The target is ribosomal RNA large subunit methyltransferase H from an unclassified Anderseniella.

Target sequence: MKLTIAAIGRMKAGPMAELVDTYAQRTRQVGRQAGISALNVVDFAESRKTSASARAAEEAALLIDAAPSGAVLIVLDERGKSFNTAEFAGIIKKELESGTQDLVFAVGGPDGHAPEIRKNARYMVSFGHMTWPHMLARVLLAEQIYRVVTILVNHPYHRD

Starting binder: SNALEKFIEKMFEKFGNVEEMRSNKQEQVEMIRNEMEEEGVEDPEEFLDELFEEFLKVLKKKRKKGEIDGDEMFEIIDVILEVLKEVMQ

Folding the sequences together gives this model.
């Protein structure tokens, strides 16, 4: 199964982008034992449309198009279910057992998610009630995915 | 900024190694919250982005000087991310 972070907002070159790449590389290395072959990271520029709804709709189309045919879409949204690390591991494990080939995490822009992306989501997930900074949020998601994959293979990175 | 770098150095001086950082997460949360209050931070999200970027820059300098290795740097980053998650709670 391939994992993908598809996000609105391009990361600047620098230490945060390098850290996201580090988590992606470590996820691939550790995840092979569990049938996780990659963590890909793709980003898109924020829409330049004049209204918030038009921006969100254009961005939703980009995020949906980033998902291969038959991919399971996980939408990150503050209105989604709040999952702890074990529950998040359960989602990834369930999709592995179901034979899912692609699992895509969609991260919206400042205007949030358009209704179209919610209709395509298998899961709506929240990391809590607070607003995360755009770059830090991507680092945190990449770290959470790595952590979950280490749990699935009993790697000692995760501590109780 | 120079002020953020000084704050980060103060945290490393107080919590000298990864085990002390891991054992004192609540103190680190309080230090960051107090710094945000003292500086009159109007945008907490922007401040935390800047703070974390500066943390990573300081850690890279320490790694280049041989003060920490790659595994220790990665463990420190893990603790910092847990602290930042709680600051935003």
């Amino acid at each position: 199964m391939k994992l993908t972070i598809a996000a609105i907002g391009r990361m600047k070159a620098g230490p945060m982008a390098e850290l996201v790449d580090t988590y992606a590389q470590r996820t691939r290395q550790v995840g092979r034992q569990a049938g996780i072959s990659a963590l890909n990271v793709v980003d898109f520029a924020e829409s330049r449309k004049t209204s918030a709804s038009a921006r969100a709709a254009e961005e939703a189309a980009l995020l949906i198009d980033a998902a291969p045919s038959g991919a399971v879409l996980i939408v990150l949204d503050e209105r989604g279910k709040s999952f702890n690390t074990a529950e998040f591991a359960g989602i990834i494990k369930k999709e592995l057992e179901s034979g899912t080939q692609d699992l895509v995490f969609a991260v919206g822009g400042p205007d949030g998610h358009a209704p179209e992306i919610r209709k395509n989501a298998r899961y709506m997930v929240s990391f809590g009630h607070m607003t995360w900074p755009h770059m830090l949020a991507r680092v945190l998601l990449a770290e959470q995915i790595y952590r979950v994959v280490t749990i699935l293979v009993n790697h000692p990175y995760h501590r109780d | 900024s120079n002020a953020l770098e000084k704050f980060i150095e103060k945290m490393f001086e107080k919590f000298g190694n990864v085990e002390e950082m891991r054992s004192n997460k609540q103190e680190q949360v309080e230090m960051i919250r107090n710094e945000m209050e003292e500086e009159g931070v109007e945008d907490p999200e922007e401040f935390l982005d800047e703070l974390f970027e500066e943390f990573l820059k300081v850690l890279k300098k320490k790694r280049k000087k041989g003060e920490i290795d790659g595994d220790e740097m990665f463990e420190i980053i893990d603790v910092i991310l847990e602290v930042l998650k709680e600051v935003m709670q």

All structures here are predicted, and every effect on binding is a computational judgment of the modelled interface, not a measurement.

The first step combines K60R, E75D, D78M and Q89V, and computed binding drops sharply. In the starting binder, Lys60 forms a salt bridge with the target's Glu18, while Asp78 pairs with Arg147 and hydrogen-bonds to Tyr157. Methionine can make neither of Asp78's polar interactions, a plausible cost, but the variant has no reliable pose in which to check.

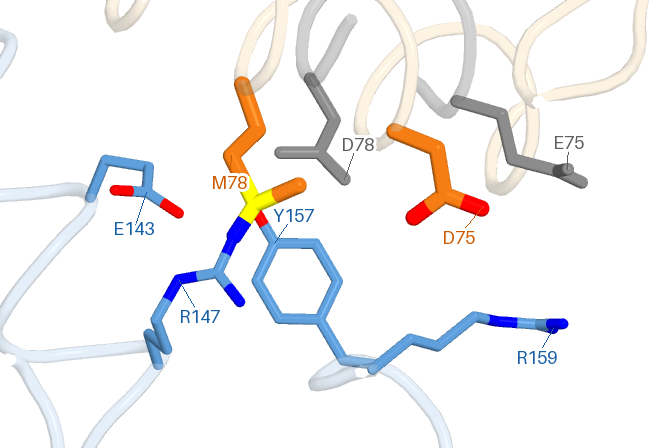
D78M and E75D near the target's Glu143, Arg147, Tyr157 and Arg159, with old side chains gray, new ones orange and target residues blue. The close-ups each come from a single predicted structure, whose polar contacts are dashed; only those that persist from model to model count as bonds in the text.

Together, D49G, F52I, K60Q and K85S rank far below the start. The binder's Phe52, on its fourth helix, lies against a hydrophobic patch made by the target's Met16, Leu19, Leu136 and Val139. Isoleucine may fill it less well, and glycine at 49 could loosen the helix. The complex is too uncertain to assign blame.

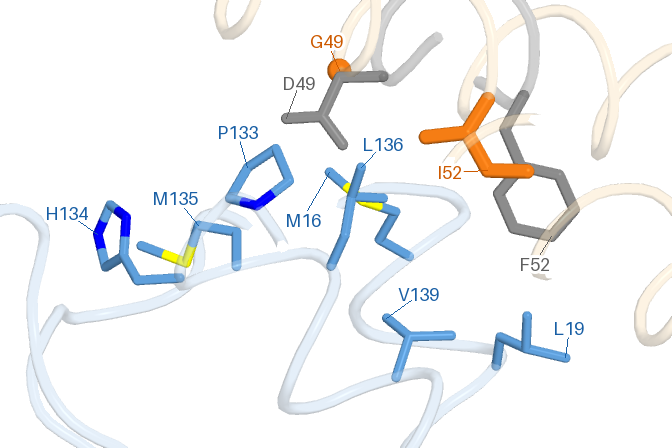
F52I and D49G beside the target's Met16, Leu19, Pro133 to Leu136 and Val139.

D49L with Q89S is predicted to be very harmful. The binder's Asp49 touches the target's Pro133 and hydrogen-bonds to the Leu136 backbone. Leucine trades that bond for nonpolar contact with Met16 and Leu136, while the binder's Leu84 loses its hold on Leu136. Position 89 makes no lasting contact either way. These changes do not clearly explain so large a drop.

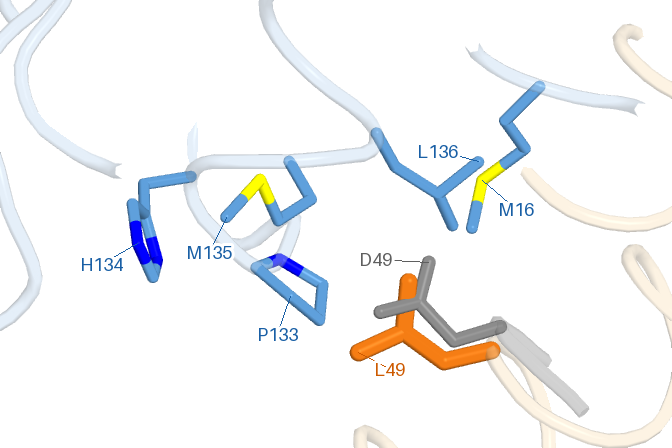
D49L among the target's Met16 and Pro133 to Leu136.

A step with R22A, D49W, D78Y and K85V underperforms badly in silico. Alanine removes a positive charge near the target's Arg159, which ought to be welcome, but large rings replace the binder aspartates facing Pro133 and Arg147. Crowding or lost polar contacts could be responsible, though no dependable pose emerges.

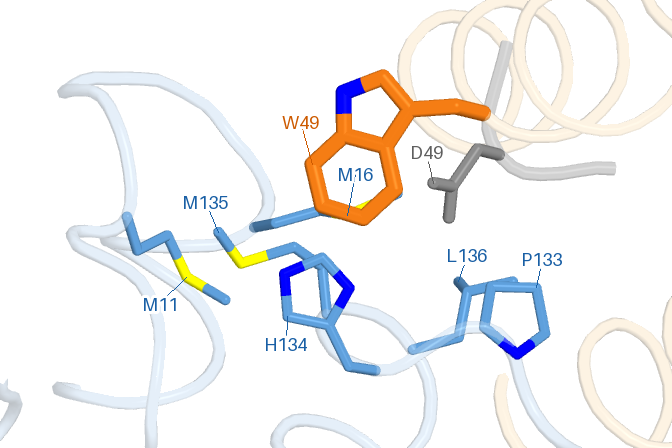
D49W with the target's Met11, Met16 and Pro133 to Leu136.

With E75Q, L81D, L84M and Q89E, predicted binding falls steeply. The binder's Leu81, on its fifth helix, rests against the target's Val139, Leu140 and Glu143. Aspartate would put a negative charge against hydrophobic side chains and beside another acid. That makes it my main suspect, although it is not tested alone and the docking is uncertain.

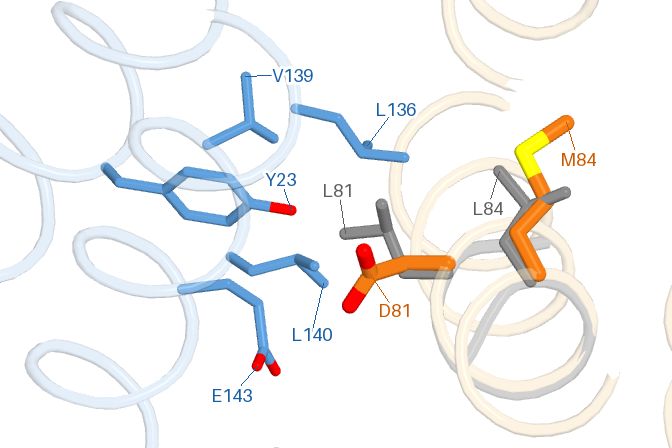
L81D and L84M laid onto the earlier pose, near the target's Tyr23, Leu136, Val139, Leu140 and Glu143.

The combination E45H, L48I, G70E and D78R is predicted to boost binding. On the binder, His45 adds a hydrogen bond to the backbone of the target's Thr131, Ile48 settles against Pro133, and Glu70 makes a salt bridge with Arg26 where glycine offered nothing. Arg78 reaches the target's C-terminal tail, bonding to the backbone from Tyr157 to Arg159 and pairing with Asp160. It also escapes the old repulsion from Glu143, though it now faces a like charge in Arg147. The credit cannot be divided, and all four mutations enter the working design.

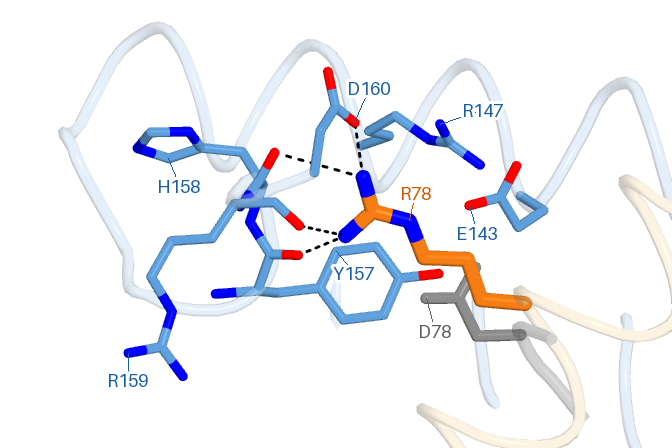
D78R with the target's Glu143, Arg147 and Tyr157 to Asp160.

Next, F74I and L81H rank far lower than the working design. The binder's Phe74 covers Leu19, Thr22, Tyr23 and Arg26 along a target helix, and a β-branched isoleucine may fit that surface poorly. Histidine meanwhile brings a polar ring to Leu81's largely hydrophobic site. Without a trustworthy pose, either explanation remains possible.

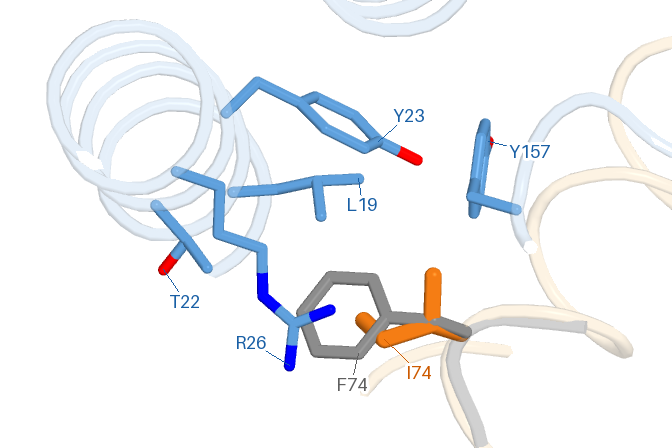
F74I laid onto the earlier pose, against the target's Leu19, Thr22, Tyr23, Arg26 and Tyr157.

L56I plus E70F is predicted to diminish binding greatly. The binder's Ile56 reaches the same target residues as leucine did: Pro15, Met16 and Leu19. Phe70 touches Thr22 but gives up the salt bridge with Arg26, and contacts with the target's Val139 and Leu140 thin out. The lost charge pair is the most visible cost, though isoleucine's shape may also matter.

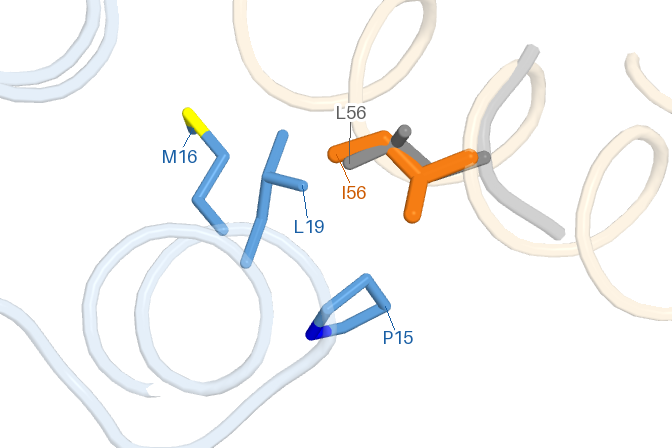
L56I facing the target's Pro15, Met16 and Leu19.

Computed binding goes up with K60F and F74L. The binder's Phe60 exchanges a salt bridge with the target's Glu18 for contact across Pro15, Glu18 and Leu19, plausibly extending the hydrophobic interface. Leu74 lets go of Leu19 but keeps Thr22, Tyr23 and Arg26, so a ring is not essential there. The binder's Asp71 now pairs with Arg26 too, while Leu81 retains only Leu140. Both mutations are carried forward, their separate contributions unknown.

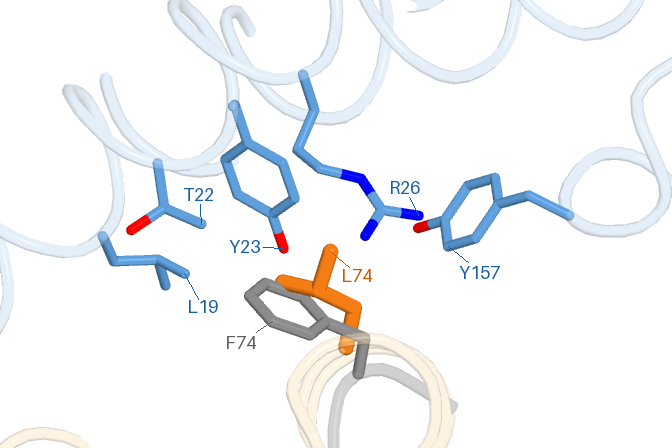
F74L with the target's Leu19, Thr22, Tyr23, Arg26 and Tyr157.

The swaps I80L and L84I leave predicted binding about the same. Binder position 80 has no persistent target contact, and Ile84 leans on the target's Trp132 as leucine now does. The binder's Leu81 regains Val139 and Glu143, and its Glu82 pairs with Arg147, without evident benefit. The working design is unchanged.

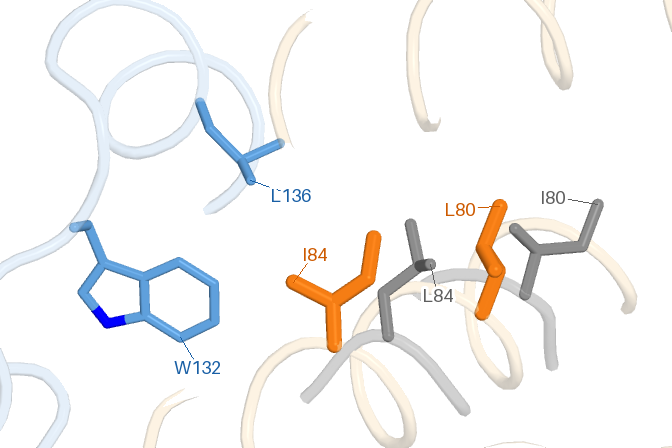
L84I and I80L near the target's Trp132 and Leu136.

E39M with M88L is predicted to be harmless, though no improvement, and is not kept. Position 39, on the binder's third helix, stays clear of the target. At 88, leucine and methionine both meet the target's Trp132, suggesting that either flexible or branched hydrocarbon can serve against this ring.

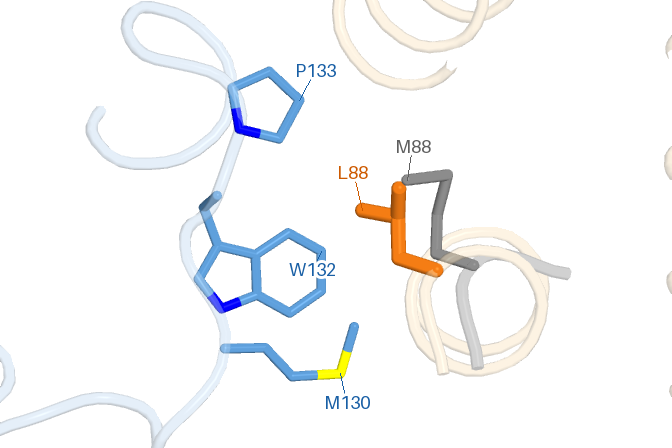
M88L beside the target's Met130, Trp132 and Pro133.

D49M and K57R rank about level with the working design, which stays as it is. The binder's Asp49 by now touches only the target's Pro133, and methionine adds Met16, Met135 and Leu136. Arg57 lies against Pro15 as lysine did. So position 49 can accept a hydrophobic residue in this background, but the extra contact brings no computed gain.

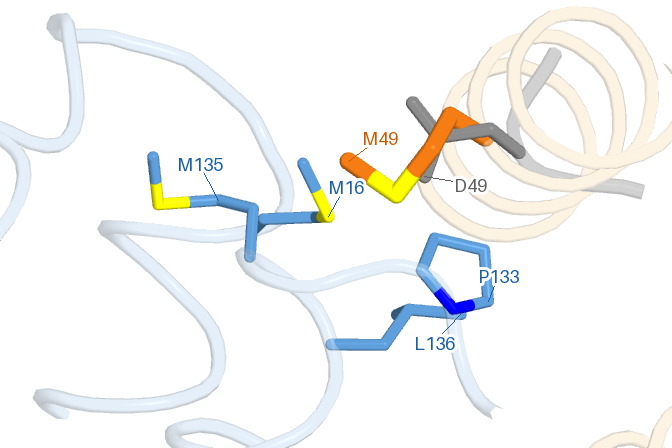
D49M among the target's Met16, Pro133, Met135 and Leu136.

The set D49N, E53F, I77H and L84Y underperforms by a wide margin in silico. The binder's Asn49 and Tyr84 keep their predecessors' partners, and His77 even adds a hydrogen bond to the target's Tyr23. However, Phe53 turns from Pro15 to Met16 and Leu136, while the binder's Phe52 loses Met16 and Leu19. The new rings may be displacing a well-fitted hydrophobic contact.

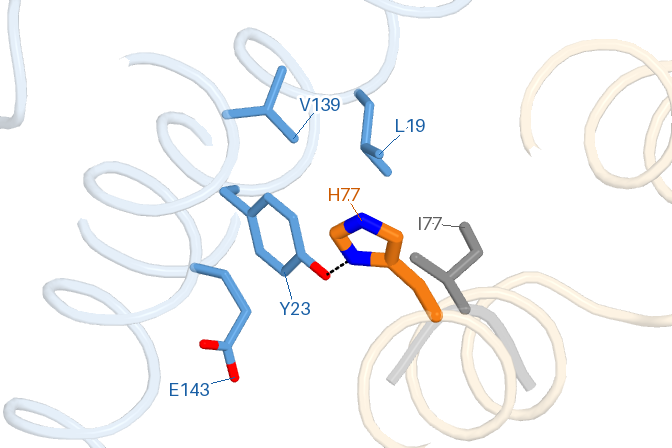
I77H with the target's Leu19, Tyr23, Val139 and Glu143.

E53D, I77L, L81F and M88Q together send computed binding far down. The binder shifts on the target, with Phe81 meeting Met130 and Trp132 instead of Leu140. Its Asp53 and Gln88 make no stable contact, Leu77 only grazes the target's Leu19, and hold on Pro133 and Met16 weakens. New polar contacts with the target's Glu18 and Tyr23 apparently do not compensate.

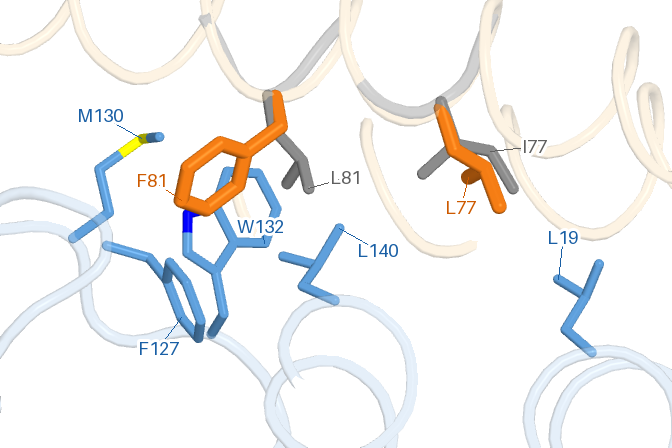
L81F and I77L, with the old binder laid onto the new pose, near the target's Leu19, Phe127, Met130, Trp132 and Leu140.

F52Y paired with E53M is predicted to be strongly harmful. The binder's Tyr52 keeps the target's Met16, Leu136 and Val139 but loses Leu19, while Met53 adds Met16 to its Pro15 contact. A hydroxyl is probably unwelcome in this nonpolar patch, though the methionine cannot be cleared.

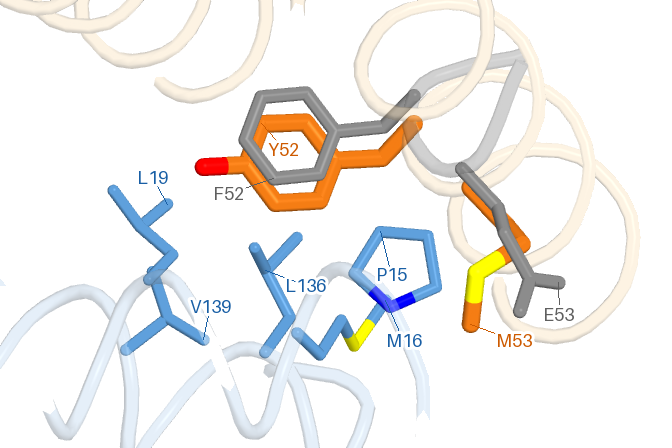
F52Y and E53M against the target's Pro15, Met16, Leu19, Leu136 and Val139.

The best design carries E45H, L48I, K60F, G70E, F74L and D78R. It ranks far above the start, and its interface is predicted with confidence.

Final binder: SNALEKFIEKMFEKFGNVEEMRSNKQEQVEMIRNEMEEEGVEDPHEFIDELFEEFLKVLFKKRKKGEIDEDEMLEIIRVILEVLKEVMQ

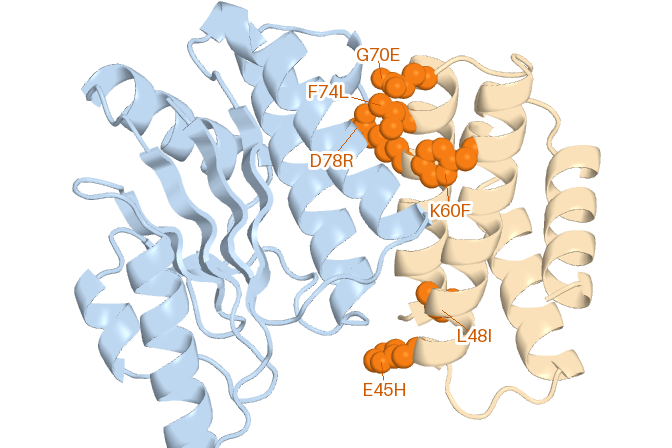
The final complex, with the target pale blue, the binder pale orange and side chains that differ from the start as orange spheres.

The predictions favor a hydrophobic center supplied by the binder's fourth and fifth helices. Phe52, Leu56, Phe60 and Ile77 cover the target patch formed by Pro15, Met16, Leu19, Leu136 and Val139. Leu74 lies on Thr22 and Tyr23, and Leu81 meets Leu140. At one edge, the binder's His45 and Asp49 flank the target's Pro133, and aliphatic residues at 84 and 88 rest on Trp132, with some freedom of shape.

Around that center, the favored binder has acids at 70 and 71 facing the target's Arg26, and an arginine at 78 long enough to bond to the backbone of the target's tail. The changes to avoid are charge, polarity or bulk at binder position 81, replacement of Phe52, Leu56 or Ile77, and loss of the acid at 70. Each appears only in variants that rank far lower, but always alongside other mutations, so these warnings are inferences.